# Tuning a nanobody against MUG113

The starting design is a 112-residue nanobody, modelled against a face of helices, strands and loops on Meiotically Up-regulated Gene 113 (MUG113) protein from Pseudomonadota. Every structure and outcome here is computed, and none is measured.

Target: MKQSSMRSYNQYFHVYILSTEDGKMIKVGKANNTQRTRHLARMGYAGFKDWVHVATFPMCSDHAATALEAMLISRLASAEYRVPRISWENQLNGRKSYADECFRCDAYRAIQAALELSQVYFEHVVPQINTPRCDLSGAP

Starting nanobody: EVQLVESGGGLVQAGGSLRLSCVASGILKSRILEAWYRQPPGNERDWVATIYDDNPSYADSVKGRFTVSRDNAKNTLYLQMNSLEPEDTATYYCWDYYNKIWGQGTLVTVSS

Predicted structure:
Amino acid sequence: MKQSSMRSYNQYFHVYILSTEDGKMIKVGKANNTQRTRHLARMGYAGFKDWVHVATFPMCSDHAATALEAMLISRLASAEYRVPRISWENQLNGRKSYADECFRCDAYRAIQAALELSQVYFEHVVPQINTPRCDLSGAP
Amino acid sequence: EVQLVESGGGLVQAGGSLRLSCVASGILKSRILEAWYRQPPGNERDWVATIYDDNPSYADSVKGRFTVSRDNAKNTLYLQMNSLEPEDTATYYCWDYYNKIWGQGTLVTVSS
Repeated sequence: MKQSSMRSYNQYFHVYILSTEDGKMIKVGKANNTQRTRHLARMGYAGFKDWVHVATFPMCSDHAATALEAMLISRLASAEYRVPRISWENQLNGRKSYADECFRCDAYRAIQAALELSQVYFEHVVPQINTPRCDLSGAP
Repeated sequence: EVQLVESGGGLVQAGGSLRLSCVASGILKSRILEAWYRQPPGNERDWVATIYDDNPSYADSVKGRFTVSRDNAKNTLYLQMNSLEPEDTATYYCWDYYNKIWGQGTLVTVSS
């Protein structure tokens, strides 16, 4: 496999939402595959090992995924769900890190916000007649 | 004490199909966000599919082969699994977000 390091692979095509099993914390992120969520739970991201995957929003480009992620984070931050930056230790390698994308809200609100924002994106940012759009349940 | 109970697992040849069911034993509050997970032998649970109201989503490894659906009249969540591969061998669990309950699991074995 001949990959140049950082410039030959587009890494971010899904916006995802995770929840802790008790439903009290969610995490928003983007990734180029759905296996990232398992790795976050194994690492103990933000100090939690009980992350469960509650939604994935496939996007047809890294730009679209970045836009949706940013809009969703902004929406949740302004809705009083902010959590201060969380210091945590990676359970696989012992290194300290920080988490900035966690919110104290239920998954329903986060999912509904993401659905609404993805609709706004496709109706107002990328107007279309036959332009392909990302299927929320499948590949673009 | 409501429980989720999975059924429909079994042994199947590669390329075959199975339909899993997840039945609630009573009335659950707010059954709009539910999911299927699987745990391969010796491995951690992996997310398979989620349904939010009528909006399904799928892990990359099952897209185009698996379909999650719900029949509210039968109080049942389904997972239709087609084109099964040996890598799909796992115990499959259903999960309800609001009620915070997991089913007991149903074993699916896909042979070469």

Numbering runs sequentially along each chain, not by an antibody scheme.

The binder's I32, L33, Y52, Y97 and Y98, from all three CDR loops, gather around Y108 on a target helix. Its Y37, W47 and W95 lie against the target's strands, while its framework residues E44 and D46 form salt bridges with target R42 and R38, respectively.

Each variant mutates the template, meaning the best binder so far.

## S30E and K100N

In the binder, S30 of CDR1 grazes target Y108, and K100 of CDR3 rests against target D22. In the model, do these mutations tighten or loosen the complex?

They loosen it greatly, and no reliable pose emerges. Both make the binder more negative, which may suit the acidic loop around target D22 poorly.

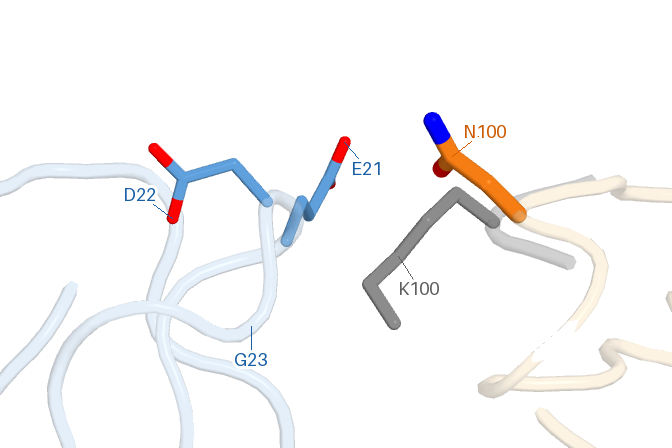
K100N near target E21 and D22, overlaid on the template's pose, with the old side chain gray, the new one orange and target residues blue. Each close-up shows one of several predicted models, with close polar atoms joined by dashes; a bond that most other predictions lack is treated as absent in the text.

## I32V, L33Q and W95L

The binder's I32 and L33 touch target Y108, L33 also meets target I111, and W95 in CDR3 covers target V52 and V54. What is the predicted binding outcome?

A large reduction, with no dependable placement. Two side chains shrink and another turns polar, probably leaving this hydrophobic surface poorly covered.

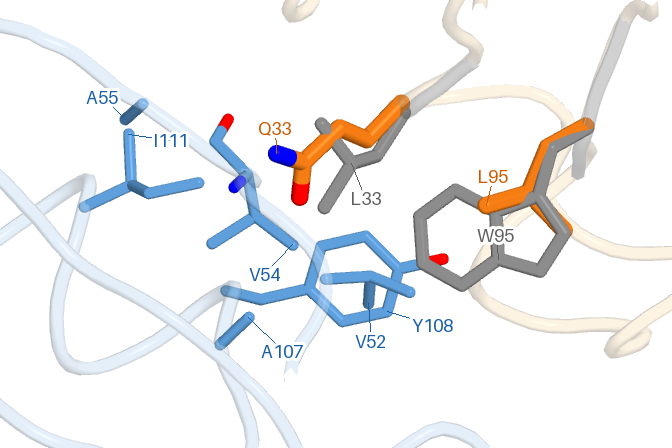
L33Q and W95L on the template's pose, with target V52, V54, Y108 and I111.

## I32L, Y97H and Y98N

All three original side chains contact target Y108. The binder's Y97 also lies against target G23 and A107, hydrogen bonding to the latter's backbone. Does this variant raise predicted binding?

It doesn't; it lowers it sharply, and the pose is uncertain. Replacing both CDR3 tyrosines with smaller polar residues may remove too much packing.

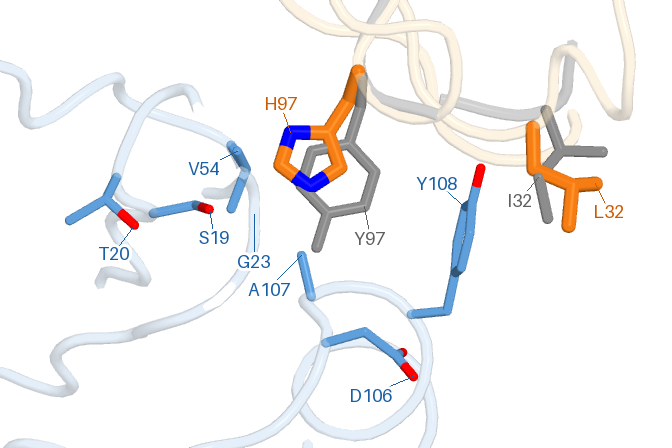
Y97H and I32L on the template's pose, near target G23, A107 and Y108.

## I32F, Y58S and Y98G

The binder's I32 and Y98 sit against target Y108, while Y58 in CDR2 brushes target T34. Would these mutations help or hurt the modelled interaction?

Hurt, badly, leaving no trustworthy pose. Phenylalanine may crowd target Y108, and glycine offers it no side chain, but their effects cannot be separated.

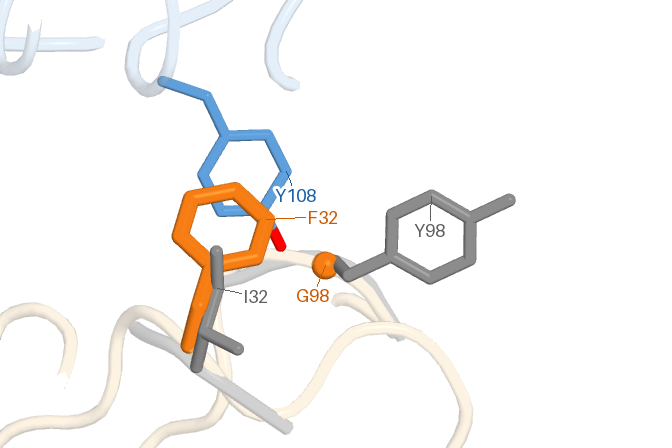
I32F and Y98G on the template's pose, beside target Y108.

## S30R, Y97R and K100N

The binder's S30 skims target Y108, Y97 fits against target G23, A107 and Y108, and K100 meets target D22. Could this combination boost predicted affinity?

No, it likely reduces it greatly, and the model cannot settle on a pose. Flexible, charged arginine may be a poor substitute for the flat ring of Y97, though K100N is also suspect.

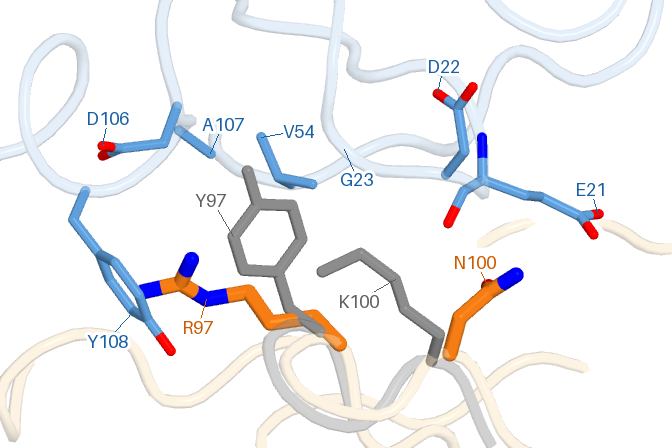
Y97R and K100N on the template's pose, with target D22, G23, A107 and Y108.

## S57F, Y98D and K100N

S57 in the binder's CDR2 lightly touches target T56, while Y98 and K100 contact target Y108 and D22, respectively. Does the computed complex tighten or loosen?

It loosens markedly, with no convincing pose. Aspartate is short and costly to bury, so it plausibly makes a poor partner for target Y108. K100N recurs too, though never on its own.

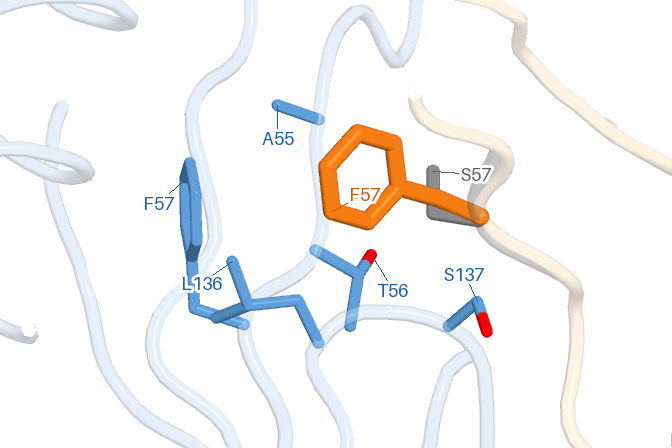
S57F on the template's pose, near target A55, T56 and F57.

## L28S, S30R and Y98R

The binder's L28, in CDR1, has no lasting target contact. S30 is at the fringe of target Y108, and Y98 presses against it. What happens to predicted binding?

It improves, and this variant becomes the template. The binder's R98 still packs against target Y108, and its Y97 gains a hydrogen bond to target D106. Neither S28 nor R30 holds a steady contact.

Arginine's long chain and flat, charged tip can lie along an aromatic ring, which may explain the fit, though the three mutations share the credit. S30R is evidently tolerable in this company.

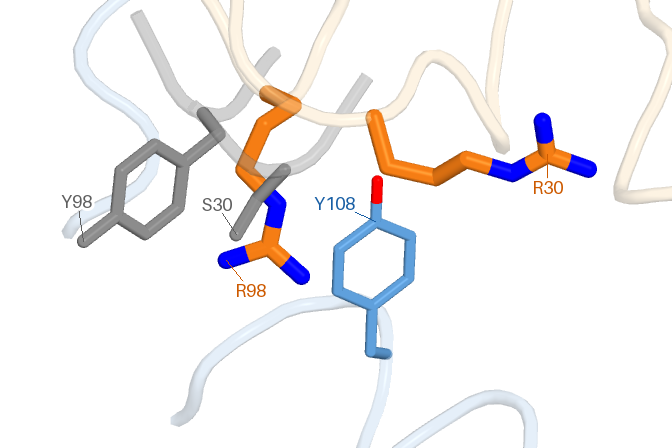
Y98R and S30R, with target Y108.

## I32N and T50I

The binder's I32 leans on target Y108, and T50 in CDR2 just reaches target H53 and V54. Does this pair raise predicted binding?

It doesn't; it lowers it steeply, with no reliable pose. Asparagine puts a polar group into a hydrophobic contact, while isoleucine adds bulk and removes a hydroxyl beside the target strand. Either could be responsible.

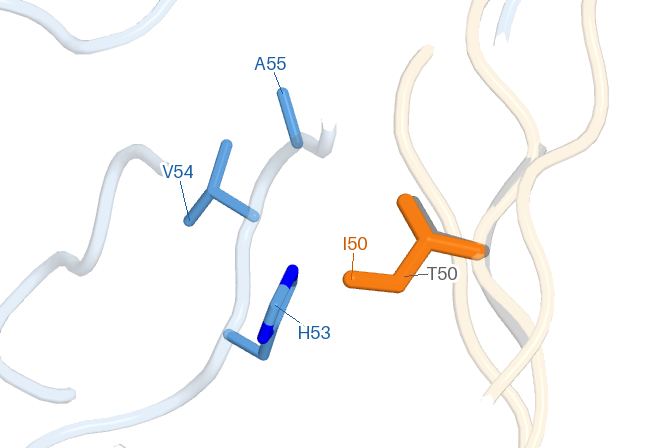
T50I on the template's pose, beside target H53, V54 and A55.

## T50R and P56N

Both sites lie in the binder's CDR2, where T50 grazes target H53 and V54, and P56 grazes target I129 and N130. Would the mutations help or hurt in the model?

Hurt, severely, and the binder's placement becomes uncertain. Such light contacts explain little. Arginine may not fit, or losing proline may relax the loop's shape.

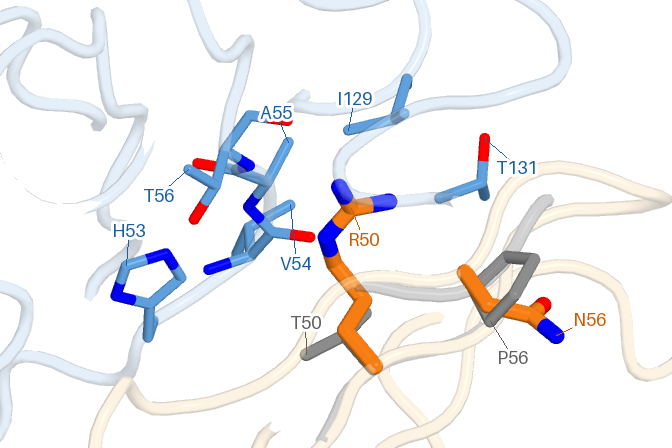
T50R and P56N on the template's pose, with target H53, V54 and I129.

## Y58R and R98A

The binder's Y58 brushes target T34 and N130, and R98 lies along target Y108. Could these mutations boost computed affinity?

No, they likely cut it heavily, leaving no credible pose. Alanine may be too short to cover target Y108, echoing the earlier small residues at binder position 98, but Y58R could contribute.

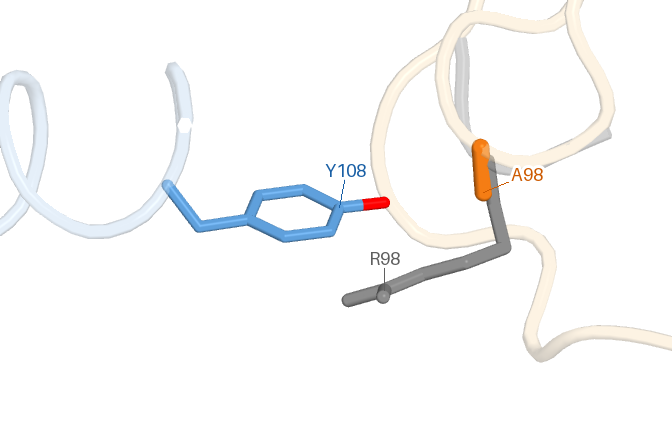
R98A on the template's pose, beside target Y108.

## T50V, Y58W and Y97N

The binder's T50 and Y58 make only glancing contacts. Its Y97 packs against target G23, A107 and Y108, and hydrogen bonds to target D106 and the G23 and A107 backbones. Does the modelled complex tighten or loosen?

It loosens drastically, without a dependable pose. Asparagine probably cannot span the space that tyrosine fills, although the other mutations cloud the comparison.

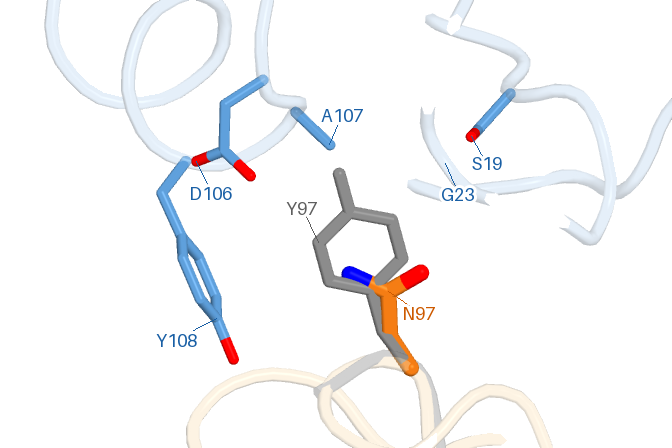
Y97N on the template's pose, among target G23, D106, A107 and Y108.

## Y52F and N55D

In the binder's CDR2, Y52 contacts target Y108 and I111, and N55 skims target P127 and Q128. What is the expected effect on binding?

A large reduction, with no settled pose. The contacts do not explain so much harm from such modest changes. The lost hydroxyl or the new negative charge might matter.

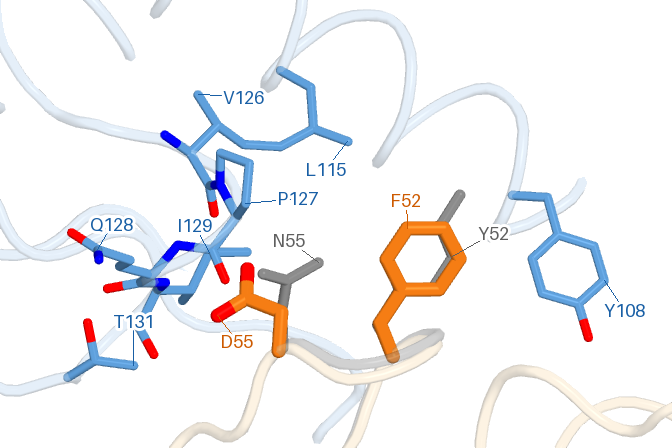
Y52F and N55D on the template's pose, with target Y108, L115, P127 and Q128.

## N55Y and K100H

The binder's N55 scarcely reaches target P127 and Q128, while K100 rests on target D22 and G23. Does this pair raise predicted binding?

It does, and the variant becomes the template. The binder's Y55 packs against target V126 and P127, and H100 hydrogen bonds to the backbone of target E21 and D22 while still resting on D22.

Added hydrophobic cover and backbone bonding plausibly both help, though neither mutation is tested alone. The gain comes despite binder Y97 losing its bond to target D106, and binder D46 and W102 losing their packing against target R38 and V52, respectively.

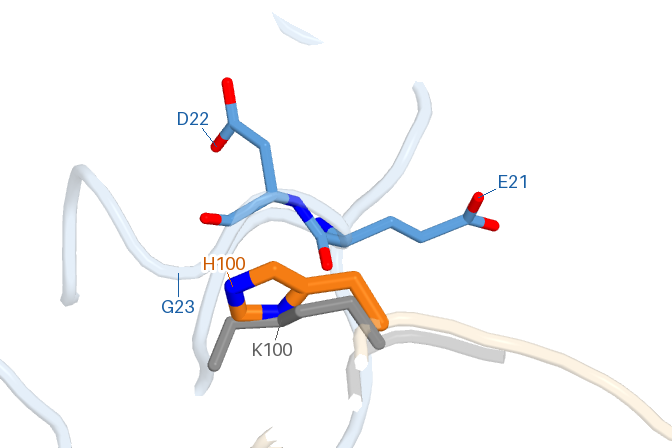
K100H beside target E21, D22 and G23.

## I32W, T50D and Y58F

The binder's I32 touches target Y108, and Y58 grazes target T34. Its T50 now hydrogen bonds to the backbone of target H53 and packs against target V54. Would these mutations help or hurt predicted binding?

Hurt, greatly, with no trustworthy pose. Tryptophan may be too large for its site, and aspartate would put a charge against a hydrophobic valine.

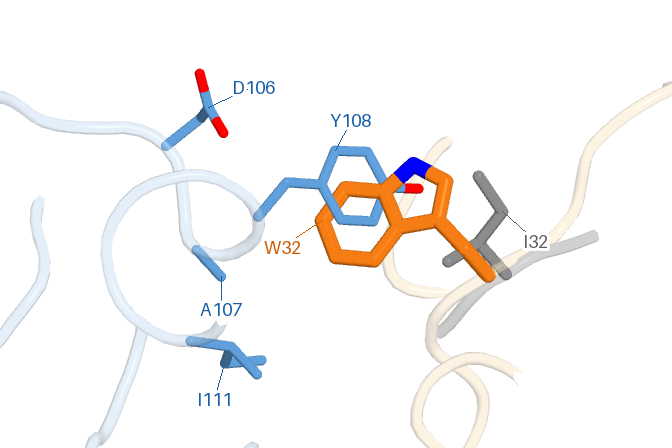
I32W on the template's pose, near target A107, Y108 and I111.

## Y97F and R98I

The binder's Y97 contacts target G23, A107 and Y108 and bonds to the A107 backbone, while R98 now only brushes target Y108. Could this pair boost predicted affinity?

No, it likely reduces it. The binder's I98 packs against target Y108, but F97 lies on target V54 instead of the tyrosine's partners. Binder W95 leaves target V52 and V54 for E21, binder L33 gains contact with target A107, and binder T50 shifts its backbone bond from target H53 to V54.

This rearrangement suggests that the tyrosine hydroxyl helps hold CDR3 in place, although R98I may share the blame.

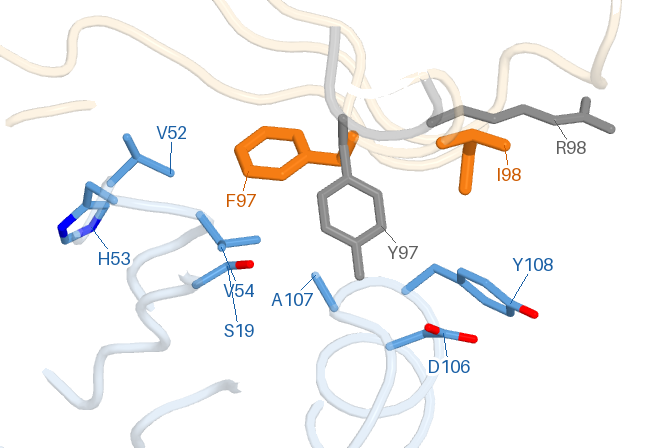
Y97F and R98I, with target V52, V54, A107 and Y108.

## T50D and Y52R

The binder's T50 holds the target strand at H53 and V54, and Y52 lies across target Y108, I111 and L115. In the model, does the complex tighten or loosen?

It loosens, and the binder adopts a different pose. Its D50 forms a salt bridge with target R36. Its R52 pairs with target E69 and makes a backbone hydrogen bond with target R36, but sits near the like charge of target K30. The new charges probably suit the original hydrophobic site poorly, and their new partners do not appear to compensate.

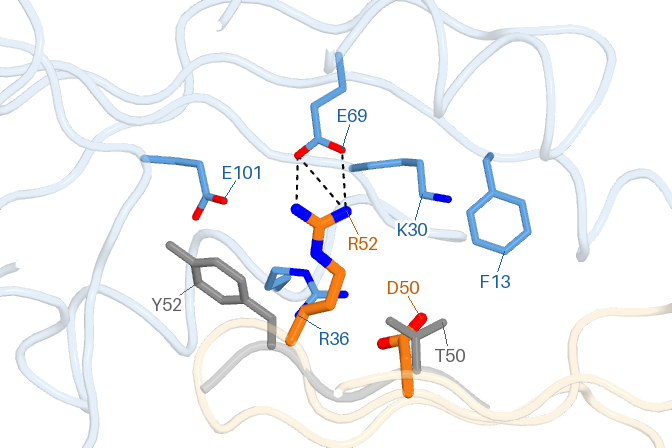
Y52R and T50D near target K30, R36 and E69, with the template overlaid on the variant's pose.

## What the predictions favor

The best design carries L28S, S30R, Y98R, N55Y and K100H. Its predicted binding is far better than the starting design's, and its interface is modelled with moderate confidence.

Best design: EVQLVESGGGLVQAGGSLRLSCVASGISKRRILEAWYRQPPGNERDWVATIYDDYPSYADSVKGRFTVSRDNAKNTLYLQMNSLEPEDTATYYCWDYRNHIWGQGTLVTVSS

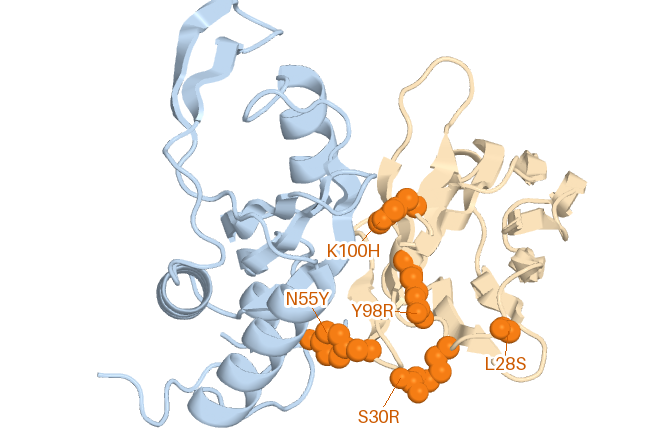
The whole complex, with the target pale blue, the binder pale orange and side chains that differ from the start as orange spheres.

The predictions favor hydrophobic cover for the target's Y108, I111 and L115, supplied by binder I32, L33 and Y52, and for its V52 and V54, supplied by binder Y37 and W95. Binder position 97 appears to want tyrosine, whose ring packs while its hydroxyl can hydrogen bond. Small, polar T50 suits the target strand.

Around this core, the models favor keeping binder E44 and D46 opposite the target's arginines, and binder W47 and D60 against target T34. The best design also has a long side chain at binder position 98, an aromatic at 55 against target V126 and P127, and a histidine at 100 bonding to the target's loop backbone.

The models argue against charges at binder positions 50 and 52, short side chains at 98, asparagine at 100, and replacing I32, Y58 or Y97. Every mutation comes with others, so these preferences remain inferences.